# Substitutions in a nanobody against YbhB and YbcL

The starting design is a 119-residue nanobody that sits with all three of its binding loops (CDRs) against a loop-rich face of the target, YbhB and YbcL.

Target: MAEPVPAWLAEALPQAGPEHGRLTVARLGGPDLVGRSGFTLRSAAFSDGDALDPSFTAGEEDAVAPPLEWTAPPAGAMELVLVVEDPHAPGAEPFCHWLVWGLAAQKGQLLEGEVPPRVGKNAFGNSEWLLPDPPQGSDPHDYVFQLFALDLPLVQMPGATREELVAAMKDHVVGVALLTGTFARSDEDFEDWDEGDEG

Starting nanobody: QVQLVESGGGLVQPGGSLRLSCAASGSFSYIIRAGWYRQAPGEQRESVASMYQDGVTYYADSVKGRFTISRDNAKNTVALQMNSLKPEDTAVYYCHAKIYASGKARDYWGQGTQVTVSS

This is the structural model for those sequences.
């Protein structure tokens, strides 16, 4: 049975609906963790709550992960973990688009298209940025970037699952930074679809 | 190089069933989305069924309740189960997939497989 969205999460995500209670941050976060010690996550390519450029989605041929930057995590942090999820997908679990760890517990960044230190399985079972590709005609989906600061280093090998990391992160989160991008396929996506020579 | 290979077409009596399969092969990361299209002689190609990223499906009104799309990410296959087939389902069926490889999302089409429904 899905848990309701905690009040602290609804404050941190003003557009949150019931489906946002499935996010990893709903399980591992808390009222004093989001933004603790000024820990924030930004992108040079979009503002919090704004649309993702199609170059980070299945909407363009040249598509890669978006750039990210963050401020210093709270004192005592030893490693950062990024989880990117679409809470709008049907089913009990959020749809995981990116699972990244091995990030140094300090101010840092990931450049556009940069390969992170360790990448785990997305919802398709691949260890890559899973391009946003919501159903044609749907309302915009949220893609919630959740950066966790941990008080221990993770030992999981690349290719680990989301649940393996969440289990290791339980009770070790000392800070959280959130960033949301949105995406909806436009009506013109069908007209811009590259079908080649109809072959 | 990436290729889509279709199978499962053929001749079937009205009311019968066929299962079309499409296998993606080659060097790639994953199938972003996939679907089936069909084209009857003298007609424009039409979307029959699509499978979106989160498992949400689309079906043309003419096939709803009779056709079921499924995919197996581990085997990189997409299937179309066609039940209660009618003569108007006669067409060449094409597998389509948008596939991610090496930083590029590109569309691929199969060669087409003929489905003929007649008594």

All structures and binding outcomes here are computed predictions, not measurements. Numbering is sequential along each chain, with no antibody scheme, and residues are the binder's unless marked as the target's.

In CDR1, Tyr30 hydrogen-bonds to the backbone of target Trp129 and Leu131, and Arg33 pairs with target Asp133. In CDR2, Gln53 bonds to the backbone of target Leu131 and Asp133, while Asp54 rests against target Ala89, Pro90 and Phe95. CDR3 follows target Glu61 to Ala63, making backbone hydrogen bonds and salt bridges.

## Isoleucine 32 to phenylalanine, glycine 103 to lysine

Checked in silico, this pair looks like a major downgrade. Ile32 normally fits against target Ala58, Leu131 and Asp133, and Gly103 bonds backbone to backbone with target Ala63. Larger side chains may crowd either site, but the variant cannot be placed reliably.

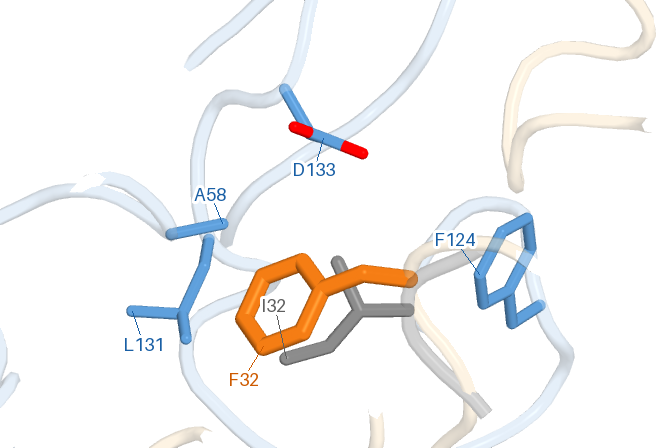
Isoleucine 32 to phenylalanine, overlaid on the earlier pose near target Ala58, Leu131 and Asp133, with the old side chain gray, the new orange and the target blue. The close-ups each come from a single predicted structure, whose polar contacts are dashed; the discussion ignores those that don't recur across predictions.

## Aspartate 54 to isoleucine, tyrosine 100 to lysine

Under these substitutions, predicted affinity drops sharply, and no dependable pose emerges. Tyr100 normally bonds to the backbone of target Ala63 and covers target Leu131. Lysine probably replaces that ring poorly, though Ile54 could also contribute.

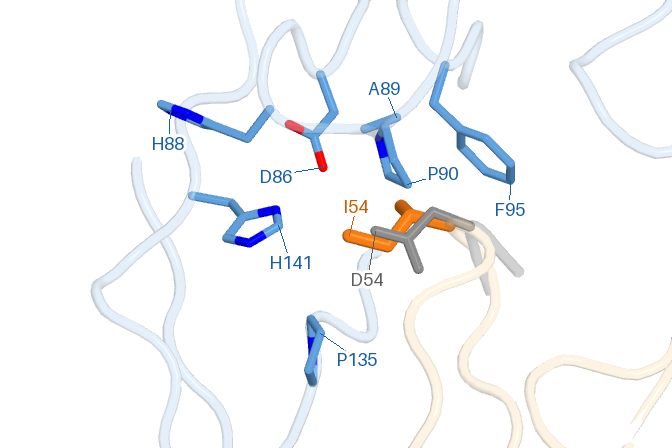
Aspartate 54 to isoleucine near target Ala89, Pro90 and Phe95.

## Serine 50 to histidine, alanine 105 to valine

With His50 and Val105, modelled binding strengthens. Ser50 has no steady partner, whereas histidine reaches target Phe190. Val105 keeps the backbone bond to target Glu61 and adds packing against it. Either added contact could explain the gain, and both substitutions carry forward.

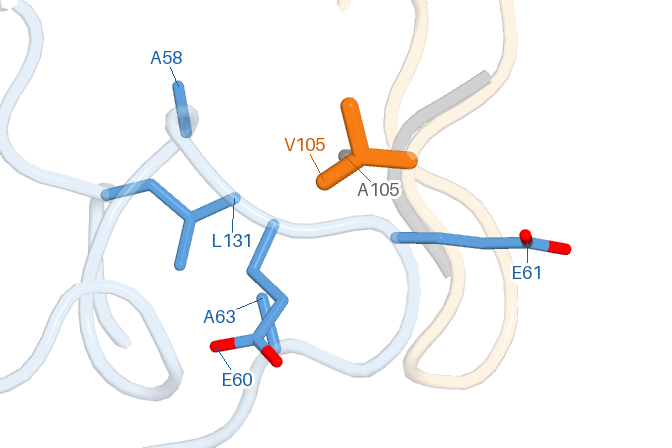
Alanine 105 to valine near target Ala58, Glu60 and Glu61.

## Glycine 103 to leucine, valine 105 to tryptophan

In silico, this is a large step down from the best design so far. Both positions make backbone bonds, to target Ala63 and Glu61 respectively. Extra bulk plausibly prevents that close approach, although there is no trustworthy pose to inspect.

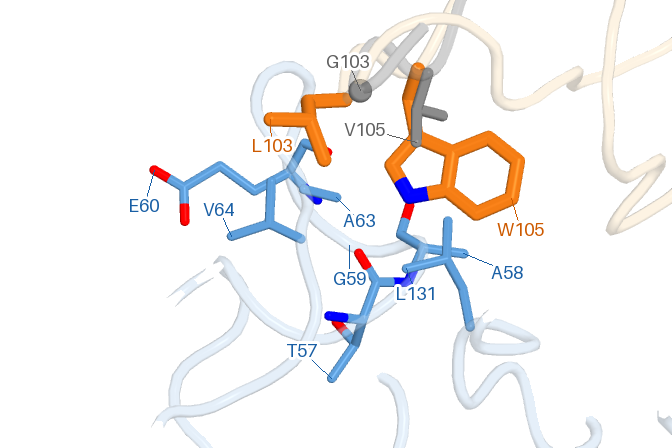
Glycine 103 to leucine and valine 105 to tryptophan, overlaid on the earlier pose near target Ala58, Glu60 and Ala63.

## Valine 56 to leucine

Under Leu56 alone, computed affinity falls steeply and the placement becomes uncertain. Val56 in CDR2 lies against target Pro135. Since leucine is also hydrophobic, the likely problem is its length or branching.

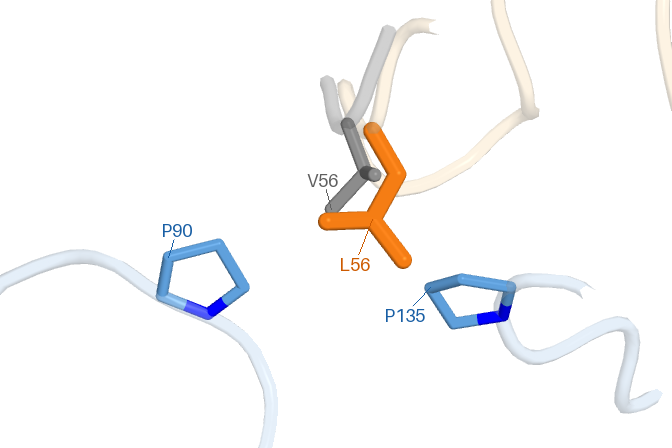
Valine 56 to leucine, overlaid on the earlier pose near target Pro90 and Pro135.

## Tyrosine 58 to arginine

When Arg58 goes in, binding is expected to strengthen. This CDR2 position trades target Phe190 for Trp193. Elsewhere, Arg33 gains a salt bridge to target Glu191 and Ser47 engages target Asp192 and Trp193, while His50 leaves target Phe190. Arginine plausibly suits this acidic, aromatic stretch, and it carries forward.

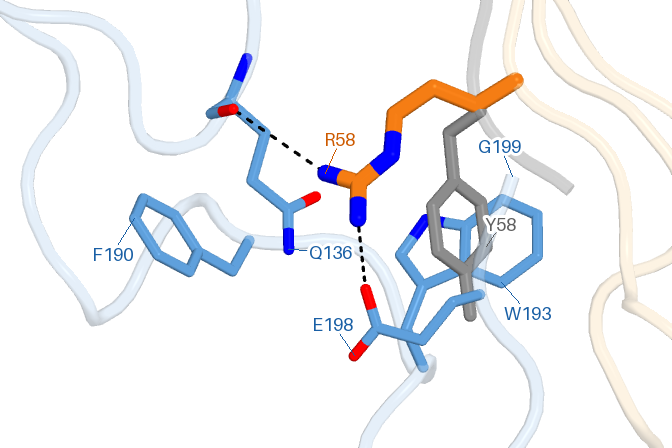
Tyrosine 58 to arginine near target Phe190, Trp193 and Glu198.

## Arginine 33 to tyrosine, tyrosine 59 to phenylalanine

Computationally, this pair looks much worse. Tyr33 reaches target Trp193 but gives up arginine's salt bridges to target Asp133, Asp189 and Glu191. Position 59 loses only a glancing contact, so the missing charge is the likelier cause, though it is not tested alone.

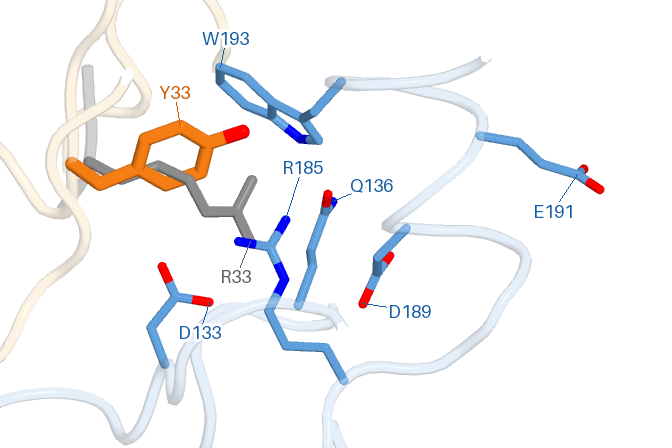
Arginine 33 to tyrosine near target Asp133, Asp189, Glu191 and Trp193.

## Aspartate 54 to leucine, valine 105 to proline

Under this pair, predicted affinity moves far downward, leaving no reliable pose. Proline lacks an amide hydrogen and constrains the backbone, so it may disrupt the bond between position 105 and target Glu61.

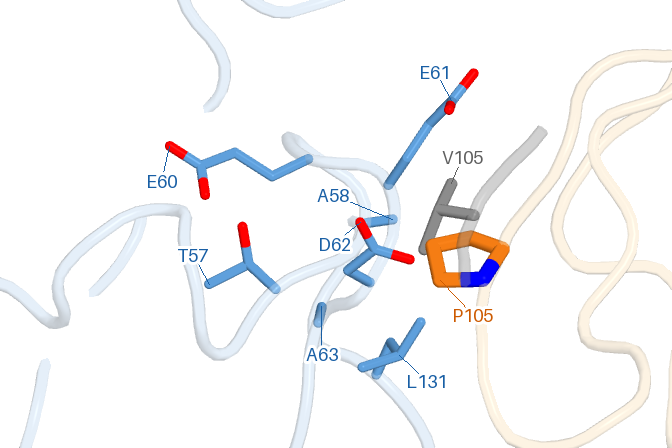
Valine 105 to proline near target Glu61, Asp62 and Ala63.

## Aspartate 54 to leucine

When Leu54 is applied alone, modelled binding weakens. The loss is smaller, which implicates proline in the previous variant. Leucine keeps target Ala89, Phe95 and Pro135 but loses Pro90, and the binder's Arg33 loses its bridge to target Asp189. Nonpolar surroundings do not guarantee that a nonpolar substitution helps.

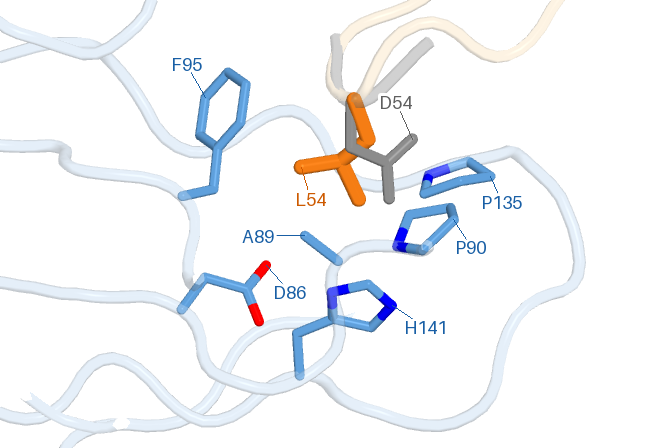
Aspartate 54 to leucine near target Ala89, Pro90, Phe95 and Pro135.

## Tyrosine 30 to leucine, tyrosine 100 to threonine

Checked in silico, replacing both rings looks like a severe downgrade. Leu30 retains only target Phe124, losing both hydrogen bonds and the packing against target Asn126, Glu128 and Leu130. Thr100 finds no steady partner.

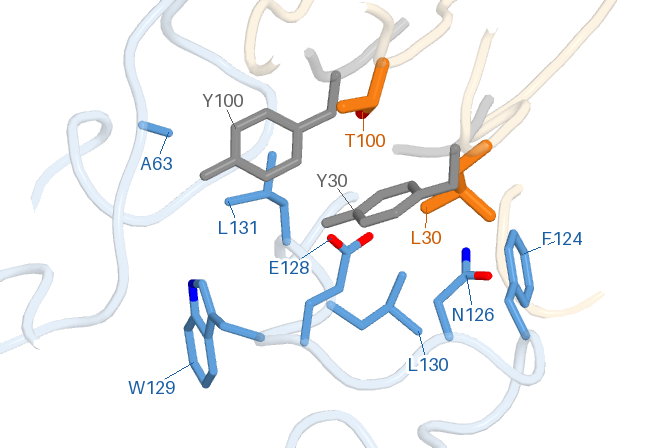
Tyrosine 30 to leucine and tyrosine 100 to threonine near target Ala63, Phe124 and Leu131.

## Tyrosine 100 to threonine

Under Thr100 alone, predicted affinity moves downward. Threonine seems too short to reach target Ala63 and Leu131, and CDR1 also sheds contacts with target Asn126 and Glu128. The drop is milder than with Leu30 added, suggesting that both tyrosines matter.

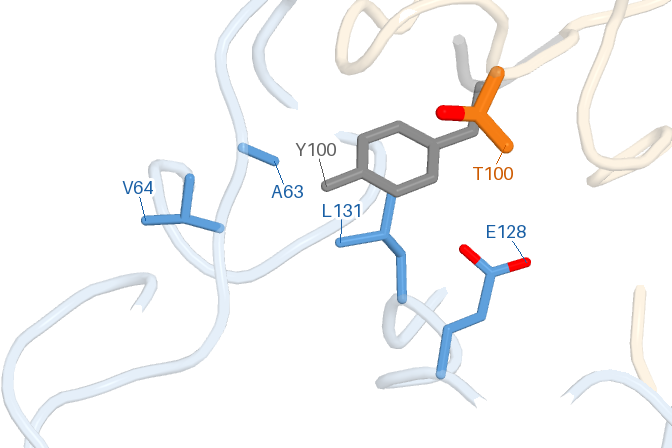
Tyrosine 100 to threonine near target Ala63 and Leu131.

## Tyrosine 30 to asparagine, aspartate 54 to glutamate

With Asn30 and Glu54, binding is expected to weaken greatly. Asparagine probably cannot span tyrosine's distance to the target backbone, and glutamate pushes a charge farther toward nonpolar residues. Without a dependable pose, both explanations are tentative.

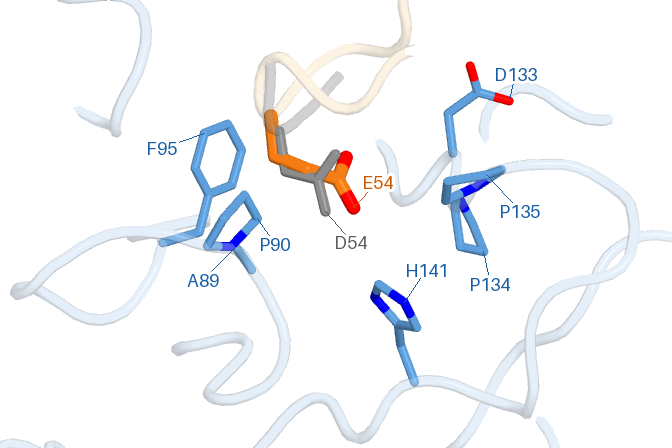
Aspartate 54 to glutamate near target Pro90, Phe95 and Pro135.

## Tyrosine 30 to glycine, arginine 58 to asparagine

In silico, this variant looks far worse and has no settled placement. Glycine removes the ring lying against target Phe124 and Leu130, while asparagine removes charge and reach beside target Trp193. Their effects cannot be separated here.

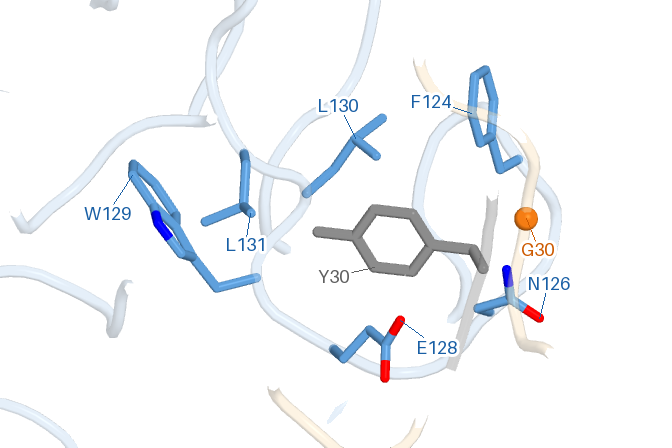
Tyrosine 30 to glycine near target Phe124, Trp129 and Leu130.

## Tyrosine 52 to aspartate, aspartate 54 to leucine

Under Asp52 and Leu54, predicted affinity moves upward, and both carry forward. Asp52 keeps target Pro135 but releases target Glu191. Leu54 now touches target Pro90 as well as Ala89, Phe95 and Pro135. The binder's Arg33 swaps target Glu191 for Asp187.

Leu54 alone is a predicted loss on the same background, so adding Asp52 turns the result around. Perhaps the smaller residue lets the loop settle, or restores a useful negative charge nearby. Asp52 is not tested alone.

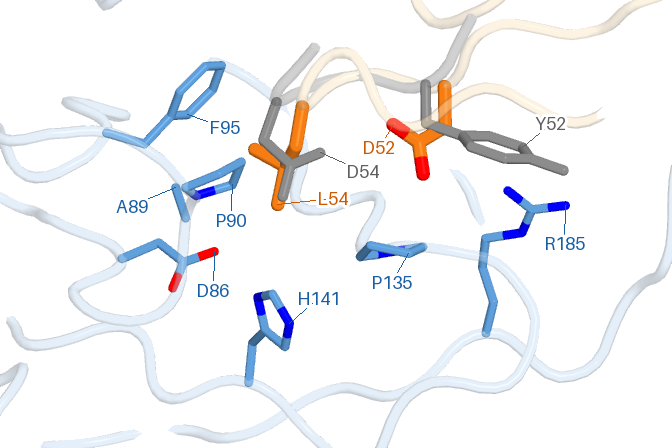
Tyrosine 52 to aspartate and aspartate 54 to leucine near target Pro90, Phe95, Pro135 and Arg185.

## Tyrosine 30 to proline, lysine 104 to leucine

When this pair is applied to the best design so far, modelled binding weakens markedly. Pro30 still touches target Phe124 and Asn126 but loses tyrosine's hydrogen bonds. Leu104 lies against target Glu61 and Asp62 without lysine's salt bridge. Packing apparently does not replace those polar interactions.

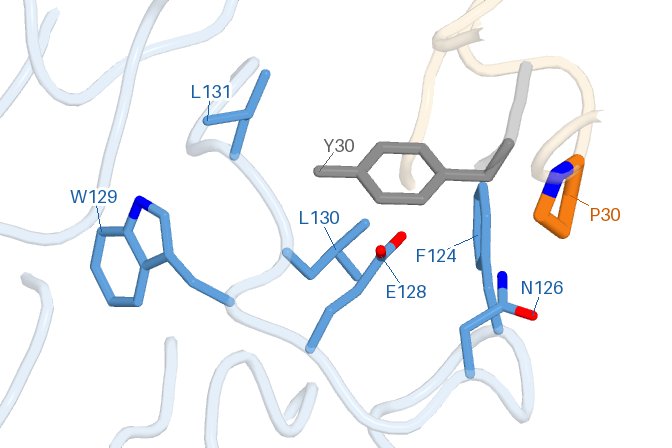
Tyrosine 30 to proline near target Phe124, Asn126 and Trp129.

## Aspartate 52 to threonine, arginine 106 to histidine

Computationally, this looks like a downgrade. Thr52 keeps target Pro135, while His106 touches target Glu61 without arginine's salt bridge. The pose shifts, and Arg33 loses target Asp187. Either lost charge could be responsible.

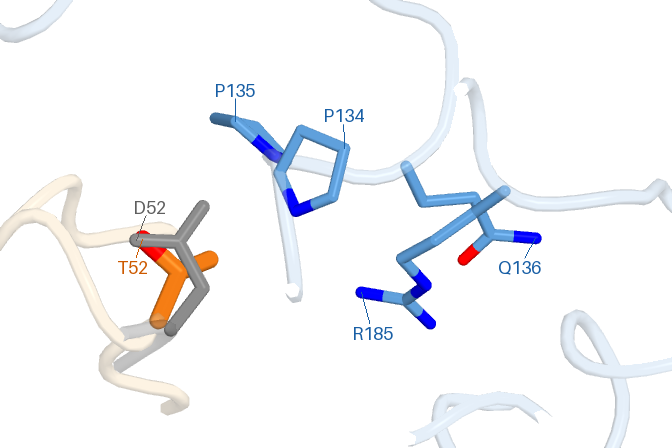
Aspartate 52 to threonine near target Pro135 and Arg185.

## Tyrosine 100 to glycine, lysine 104 to arginine

Under Gly100 and Arg104, computed affinity falls sharply. Arginine preserves the bridge to target Asp62, but glycine makes no steady contact, and Tyr30 loses target Asn126 and Trp129. Given the Thr100 result, the missing ring is the likelier cause.

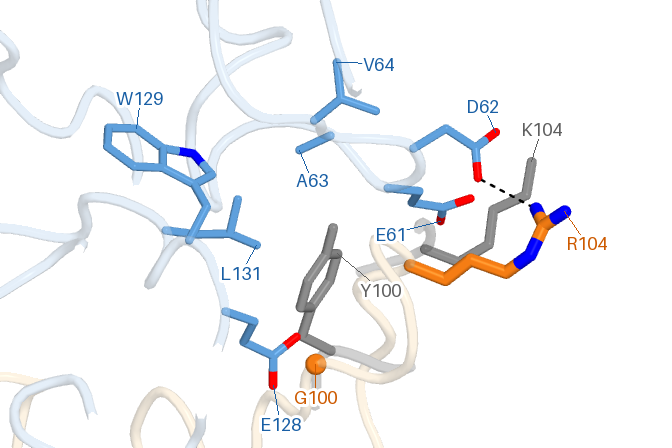
Tyrosine 100 to glycine and lysine 104 to arginine near target Asp62, Ala63 and Leu131.

## Serine 29 to asparagine, lysine 104 to histidine

With Asn29 and His104, binding is predicted to stay about the same. Asn29 still hydrogen-bonds to target Glu128, and His104 replaces the salt bridge to target Asp62 with a hydrogen bond. Keeping both partners may explain the tie. Neither substitution carries forward.

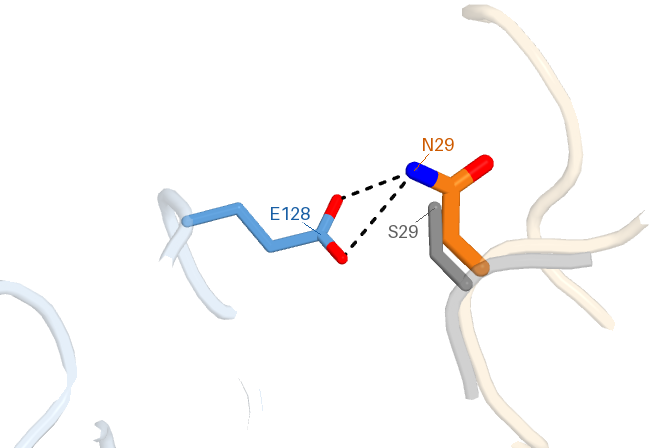
Serine 29 to asparagine beside target Glu128.

## The overall best design

Final nanobody: QVQLVESGGGLVQPGGSLRLSCAASGSFSYIIRAGWYRQAPGEQRESVAHMDQLGVTRYADSVKGRFTISRDNAKNTVALQMNSLKPEDTAVYYCHAKIYASGKVRDYWGQGTQVTVSS

This design carries serine 50 to histidine, tyrosine 52 to aspartate, aspartate 54 to leucine, tyrosine 58 to arginine and alanine 105 to valine. It is predicted to bind far better than the start, with a confidently modelled interface. Framework Tyr37, Arg45 and Trp109 now meet target Trp193. Arg58 has no steady contact here, so its earlier benefit may be partly electrostatic.

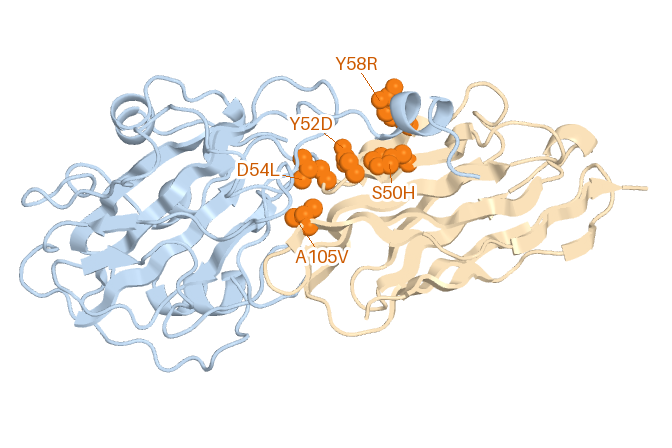
The final complex, with the target pale blue, the binder pale orange and the substituted side chains as orange spheres.

## What this target wants

The predictions favor tyrosines at binder positions 30 and 100, which combine ring packing with hydrogen bonds to the target backbone. Gln53 makes similar bonds but is never varied. They also favor positive charge toward the target's acidic surface: Arg33, Arg58 and probably Arg106. Positions 29 and 104 appear to tolerate other polar side chains that keep their partners.

In CDR2, the preference is for compact Val56 and for Leu54 together with Asp52. His50 and Val105 are favored as a pair.

The predictions argue against removing either key tyrosine, lengthening Val56 or introducing Leu54 alone. On evidence from paired substitutions, they also disfavor bulk at position 103 and tryptophan or proline at 105, where CDR3 meets the target backbone to backbone.